Scientist: The target is a superoxide dismutase from Gammaproteobacteria: MHFILPLLPYSYDAMEPFIDRKTMELHHTKHHQTYINKTNETLVELPSFTNLTIEELIKKINSLPEDKKTLLRNNAGGHINHTLFWSFLKKQTILHGNLKKAIEKKFNNIEIFKMEFEKHAINRFGSGWIWLIKNSNNELLITSTGNQDNPLMEKEIIGFNNSGYPIIGLDVWEHAYYLKYQNRRLDYVKAFWNILNWDEAELRFNHSITI

The starting design is a 76-residue minibinder: QPHLTPEEAARLIVLLNARIAVLQGQIDAAGEAFMAKMARPGLGKRQRIQIFEDFFDRLEELEEQRADAQQRRDGL

Structure prediction before any mutation:
């Protein structure tokens, strides 16, 4: 049994006007599905890895045969990144709870946090993701990863400063925003604040404290 | 990347950065071509869908090539 495309908990137009319906549809049904298909194809040759969750699999990339490492880094990374991304999207939520206190402690206030997150997004050249993570020192950090790398991957792959438990993530590959925003990545990132699921972020933050 | 000297790796990084820049330009050009095609008068619904899907396929192809070049560079 291999990975399957998760159902979205909302319609493809649920993030309008901030992410257009057509982008959501193709991003889910073509891009995410492609990552799943390529992950499953690679796993056919790796029977000892077929019963892992996606999270367990990406934590074991260095245990893979050398010729499979790049394939699963890119494709299993793409799968977990997009699975998380859909859960980070919901209109009309607000920052609250323990995450609010932690953001205020680390960044002083939410507006400074947003500005720092936006700086990371515009400074990431090319394909990647922008994250709020909880690291092994119990610190909140804003970081970015290239291509389909995920903060849960081994530190040797993604770098020690990028490792942690993802609380928030934003896809900044062009396919995530180009139809509506073209080369105006910053406009897309600012729009994200209208559709960030702060309820999911709070749940993930509270989980990060227990692990 | 086994068997590369530091000097060979540095030269390859320069070449990969140049390729990444070319691919970035191609992504931008594909987007401009898409916008021009969508601006044409008299397009039916089927034509718009086809133009959109062709652009998304081209974008995916270019993004994957850029991602491969970036990953190869970052491994040096």
């Amino acid at each position: 049994m291999h990975f399957i495309l998760p159902l979205l908990p909302y319609s493809y137009d649920a993030m309008e006007p901030f992410i257009d319906r057509k982008t959501m549809e193709l991003h889910h049904t073509k891009h995410h599905q492609t990552y799943i298909n390529k992950t499953n194809e690679t796993l056919v040759e790796l029977p000892s890895f077929t019963n892992l969750t996606i999270e367990e699999l990406i934590k074991k990339i260095n245990s893979l045969p050398e010729d499979k490492k790049t394939l699963l880094r890119n494709n299993a990374g793409g799968h977990i990144n997009h699975t998380l991304f859909w859960s980070f999207l919901k209109k009309q939520t607000i920052l609250h709870g323990n995450l609010k206190k932690a953001i205020e402690k680390k960044f002083n206030n939410i507006e400074i946090f947003k500005m720092e997150f936006e700086k990371h997004a515009i400074n990431r050249f090319g394909s990647g993701w922008i994250w709020l993570i909880k690291n092994s020192n119990n610190e909140l950090l804003i970081t970015s990863t290239g291509n389909q790398d995920n903060p849960l991957m081994e530190k040797e792959i993604i770098g020690f400063n990028n490792s942690g438990y993802p609380i928030i993530g934003l896809d900044v590959w062009e396919h995530a925003y180009y139809l509506k925003y073209q080369n105006r990545r910053l406009d897309y990132v600012k729009a994200f604040w209208n559709i960030l699921n702060w309820d999911e972020a709070e749940l993930r933050f509270n989980h990060s404290i227990t692990i | 990347q086994p068997h590369l000297t530091p000097e060979e790796a540095a030269r390859l990084i320069v070449l990969l950065n140049a390729r990444i820049a070319v691919l970035q330009g191609q992504i931008d050009a594909a987007g401009e071509a898409f916008m021009a095609k969508m601006a044409r008068p008299g397009l039916g619904k089927r034509q718009r869908i086809q133009i959109f899907e062709d652009f998304f396929d081209r974008l995916e192809e270019l993004e994957e090539q850029r991602a491969d070049a970036q990953q190869r560079r970052d491994g040096l």

Where do they meet?

Colleague: Mostly along the binder's second helix, which lies across the target's W173, E174, H175, Y178 and L179. To one side are the target's helical K22, L26, K30 and H31, and to the other its loop residues G126 and N147. Every structure and binding change here is a computed prediction, with no laboratory measurement behind it.

Scientist: The first trial is A67→Y. This second-helix alanine rests on the target's W173, and its backbone hydrogen-bonds to the target's N147. What happens?

Colleague: The swap is predicted to be harmful, so alanine stays. No reliable bound arrangement emerges, perhaps because a phenol ring needs more room than this close approach allows.

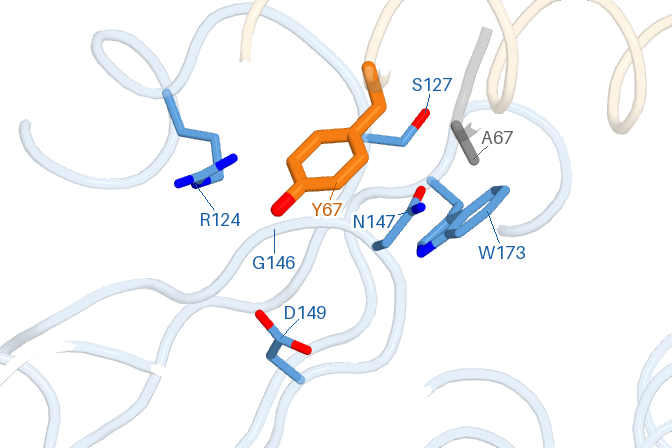
A67→Y near the target's S127, N147 and W173, with the old side chain gray, the new one orange and target residues blue. The close-ups each come from a single predicted structure, whose polar contacts are dashed; the text counts only contacts that most of the models share.

Scientist: What about E64→D, on the same helix? The glutamate has no consistent partner on the target.

Colleague: It is predicted to be tolerated, with no real gain, and is not kept. Aspartate retains the charge and only grazes the target's W173, so the interface changes little.

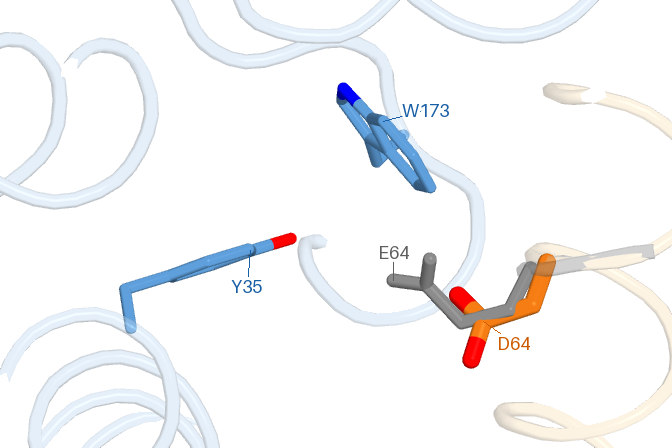
E64→D beside the target's Y35 and W173.

Scientist: Earlier in that helix, binder F52 lies against the target's K22, L26 and L179. How does F52→L fare?

Colleague: It is expected to hurt, and the starting design stands. The binder's placement becomes uncertain. Leucine is still hydrophobic, but its shorter, branched shape may not span those neighbors.

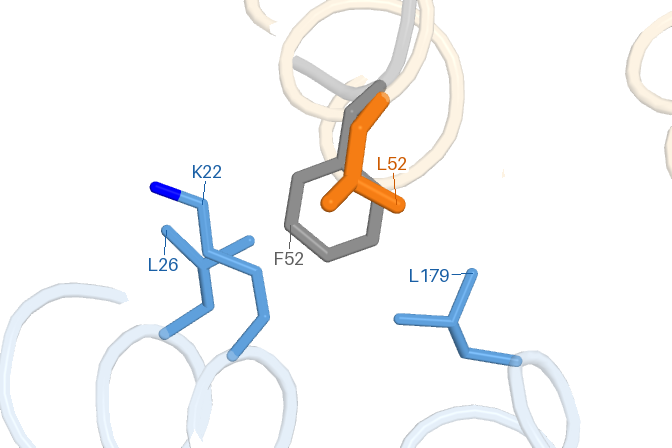
F52→L laid onto the earlier design's pose, with the target's K22, L26 and L179.

Scientist: On the first helix, I27 leans on the target's E174. What does I27→R do?

Colleague: That is predicted to be severely damaging, and it is dropped. Arginine near glutamate suggests a salt bridge, but there is no dependable complex to inspect. One possibility is that it crowds the binder's R66, which already pairs with that glutamate.

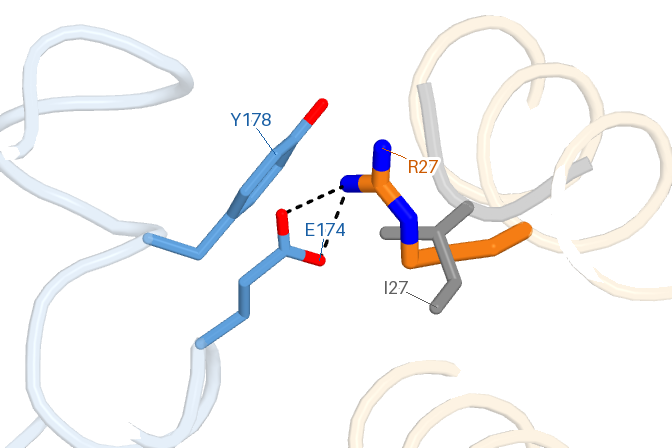
I27→R with the target's E174 and Y178.

Scientist: Back at binder A67, next to the target's N147 and W173, what about A67→W?

Colleague: Tryptophan is predicted to be damaging and is not adopted. The binder finds no convincing position, which would fit a shortage of space for a ring.

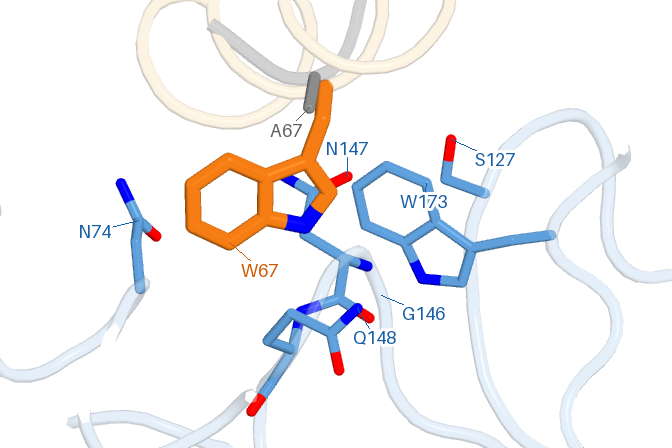
A67→W overlaid on the earlier design's pose, near the target's N74, N147 and W173.

Scientist: And A67→L, replacing that same methyl group against the target's W173?

Colleague: Leucine is also expected to hurt, so alanine remains. Again the docking is unclear. With three larger side chains all losing ground, size is a likelier problem than aromaticity.

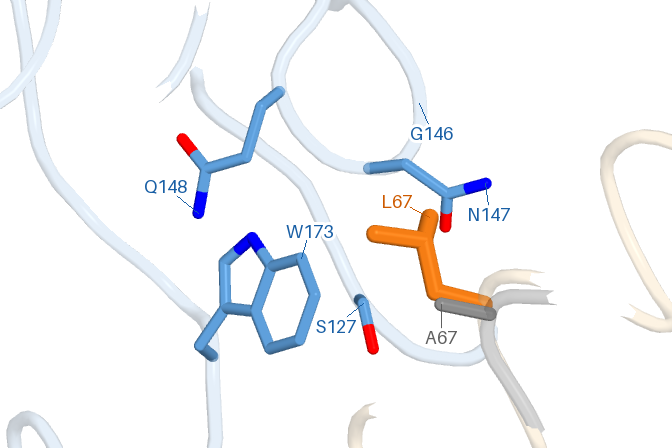
A67→L placed on the earlier design's pose, among the target's S127, N147 and W173.

Scientist: Next is I49→S, early in the second helix. The isoleucine makes no lasting contact with the target.

Colleague: This swap is predicted to be strongly advantageous, and it becomes the running best. Serine only brushes the target's K22, but binder E53 gains a salt bridge to that lysine, while binder Q71 loses its hydrogen bond to the target's N74. A small polar neighbor may let the lysine settle beside the glutamate more easily than a bulky hydrophobic one does.

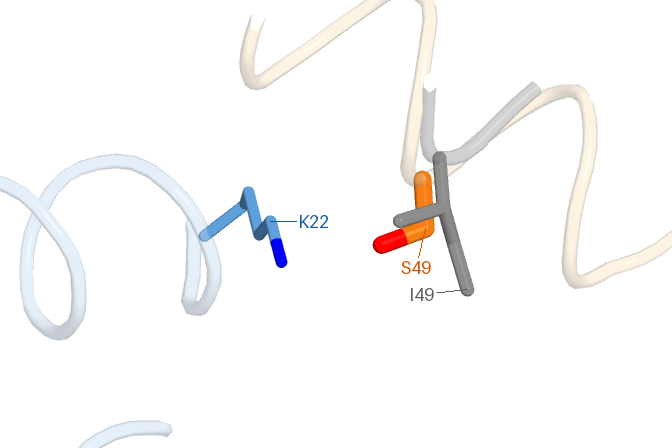
I49→S next to the target's K22.

Scientist: In that design, second-helix R66 touches the target's G126, hydrogen-bonds to its S127 and forms a salt bridge with its E174. What comes of R66→N?

Colleague: It is expected to hurt badly, so arginine is retained. Asparagine holds none of those contacts, although binder F56 picks up the target's L179. It probably lacks both the reach and the charge for this spot.

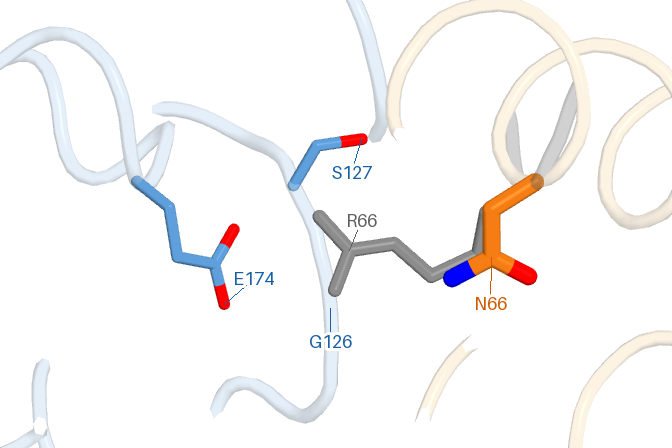
R66→N with the target's G126, S127 and E174.

Scientist: And R66→A, starting from the same arginine with the same partners?

Colleague: Alanine is predicted to be harmful, though less so, and the running best is unchanged. The arginine's contacts vanish, as do the links from binder E53 to target K22 and binder M35 to target Q182. However, binder I27 and D28 now engage the target's Y178, which may soften the loss, and binder F56 again reaches the target's L179.

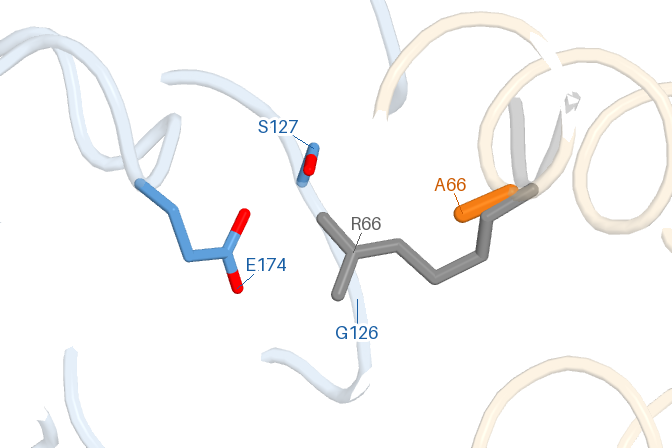
R66→A alongside the target's G126, S127 and E174.

Scientist: Midway along the second helix, E60 sits against the target's H31. How does E60→T compare?

Colleague: It is expected to help, and joins I49→S in the running best. Threonine contacts both H31 and H175 of the target. Binder E64 now hydrogen-bonds to the target's Y35 and rests on its W173, and binder L59 reaches its Y178, though binder I20 leaves its F125. A compact, uncharged side chain plausibly lets the helix seat more closely over the histidines.

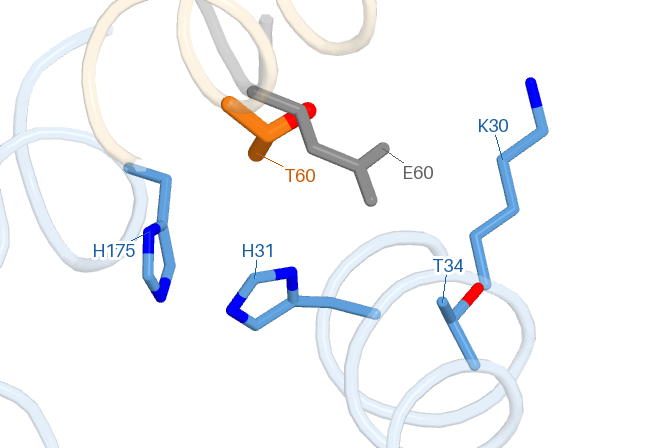
E60→T among the target's K30, H31, T34 and H175.

Scientist: Binder F52 now touches the target's K22 and L179. What about F52→Q?

Colleague: Glutamine is predicted to be helpful and is carried forward. It touches the same residues, so the contacts alone don't explain the gain. Its flexible chain and polar tip may suit the lysine's surroundings better than phenylalanine or leucine, though leucine's result comes from an earlier design.

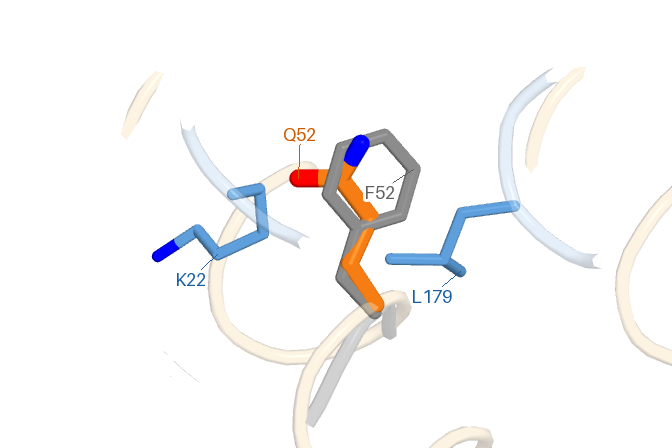
F52→Q with the target's K22 and L179.

Scientist: On the first helix, G31 just skims the target's Y178. What is the effect of G31→A?

Colleague: It is predicted to be harmless but no real improvement, so glycine stays. The alanine settles against that tyrosine, and binder I20 regains the target's F125. Added contacts do not necessarily strengthen predicted binding.

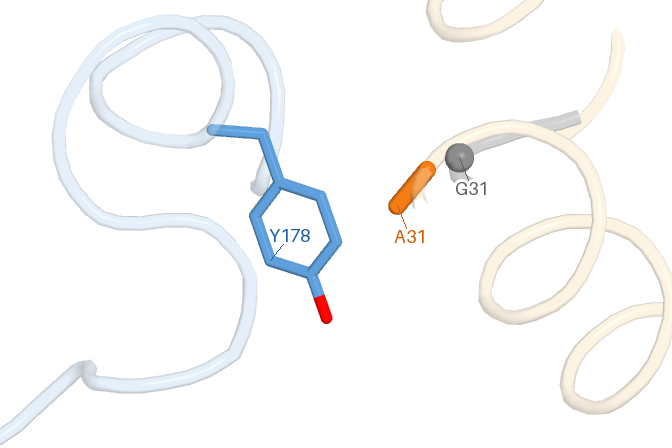
G31→A beside the target's Y178.

Scientist: Second-helix E63 nestles against the target's W173, E174 and H175. It hydrogen-bonds to the backbone of the last two and to the histidine's side chain, while sitting near that glutamate's like charge. What does E63→Y give?

Colleague: The swap is predicted to be very harmful and is set aside. Tyrosine keeps the packing and backbone bonds, but its side-chain partner shifts from the target's H175 to its E174. Binder L59 loses the target's E174 and Y178, and binder T60 loses its H175. The ring may push this stretch of helix out of place, and new links from binder E64 to target K38 and binder Q71 to target N74 apparently cannot compensate.

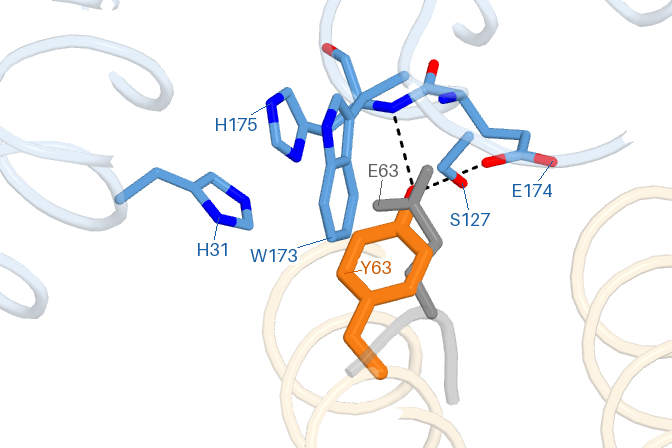
E63→Y amid the target's H31, W173, E174 and H175.

Scientist: What if that glutamate, with the same packing and hydrogen bonds, undergoes E63→P?

Colleague: Proline is expected to hurt, so glutamate remains. It still touches the target's W173 and E174, but the hydrogen bonds are gone. Binder T60 also loses both target histidines, and binder E64 its bond to the target's Y35. Proline has no polar tip and may distort the helix. Both swaps suggest that glutamate's fit outweighs the nearby repulsion.

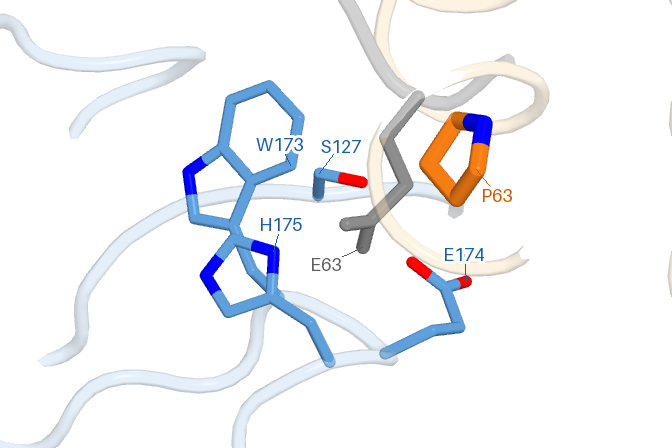
E63→P near the target's S127, W173, E174 and H175.

Scientist: Binder E64 now contacts the target's Y35 and W173, with a hydrogen bond to the tyrosine. How does E64→D fare in this setting?

Colleague: Once more it is predicted to be tolerated, and the running best keeps glutamate. The shorter aspartate loses the hydrogen bond and hardly reaches either ring, which suggests those contacts contribute little.

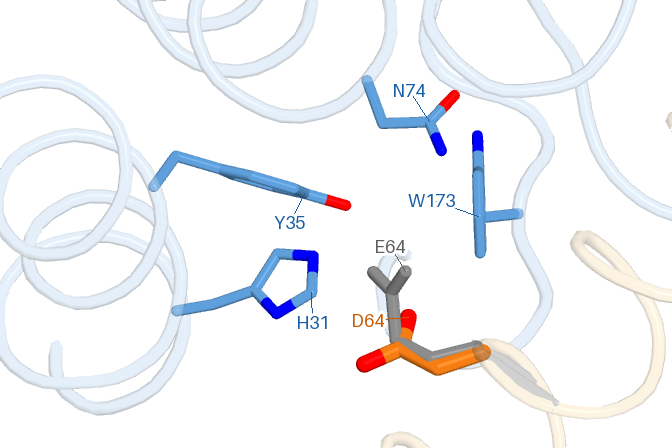
E64→D with the target's H31, Y35, N74 and W173.

Scientist: And V22→A, on the binder's first helix, where valine has no regular contact with the target?

Colleague: It is predicted to be neutral and is not kept. Alanine does not engage the target either, so the interface probably has little to respond to.

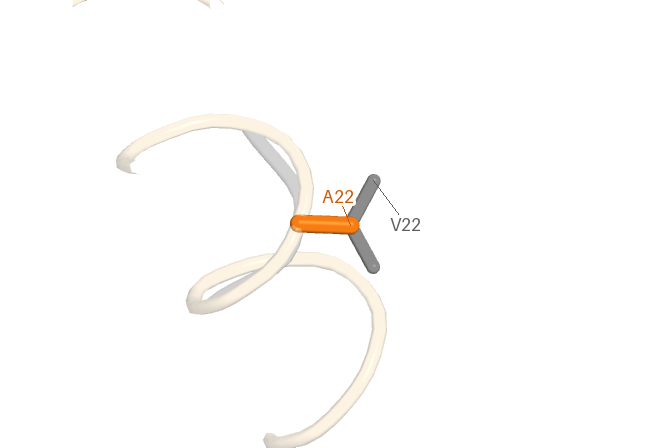
V22→A, with no target residue close enough to be drawn.

Scientist: Which design is best overall?

Colleague: The one carrying I49→S/F52→Q/E60→T. Together these swaps are predicted to be highly advantageous over the start, and the interface is modelled with confidence. Its sequence is: QPHLTPEEAARLIVLLNARIAVLQGQIDAAGEAFMAKMARPGLGKRQRSQIQEDFFDRLTELEEQRADAQQRRDGL

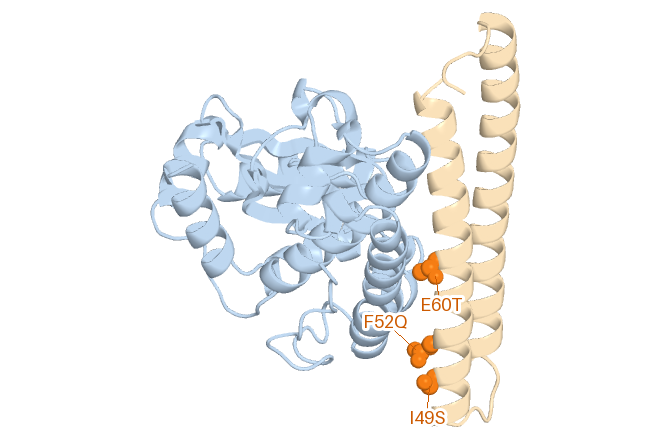
The whole final complex, with the target pale blue, the binder pale orange and side chains that differ from the start as orange spheres.

Scientist: So what does this target want from a binder?

Colleague: The predictions favor a helix anchored by three binder residues: E63 hydrogen-bonding to the target's E174 and H175 backbone, R66 pairing with its E174 side chain, and a small A67 against its N147 and W173. They also favor compact threonine at binder position 60, over the target's histidines, and polar serine and glutamine at 49 and 52, where binder E53 meets the target's K22.

Binder F34, F55, F56 and L59 supply hydrophobic packing, and binder D57 pairs with the target's K30, though no swap tests these. Binder positions 22, 31 and 64 accept the modest changes tried. The predictions argue against bulk at 67, short neutral residues at 66, tyrosine or proline at 63, arginine at 27 and leucine at 52.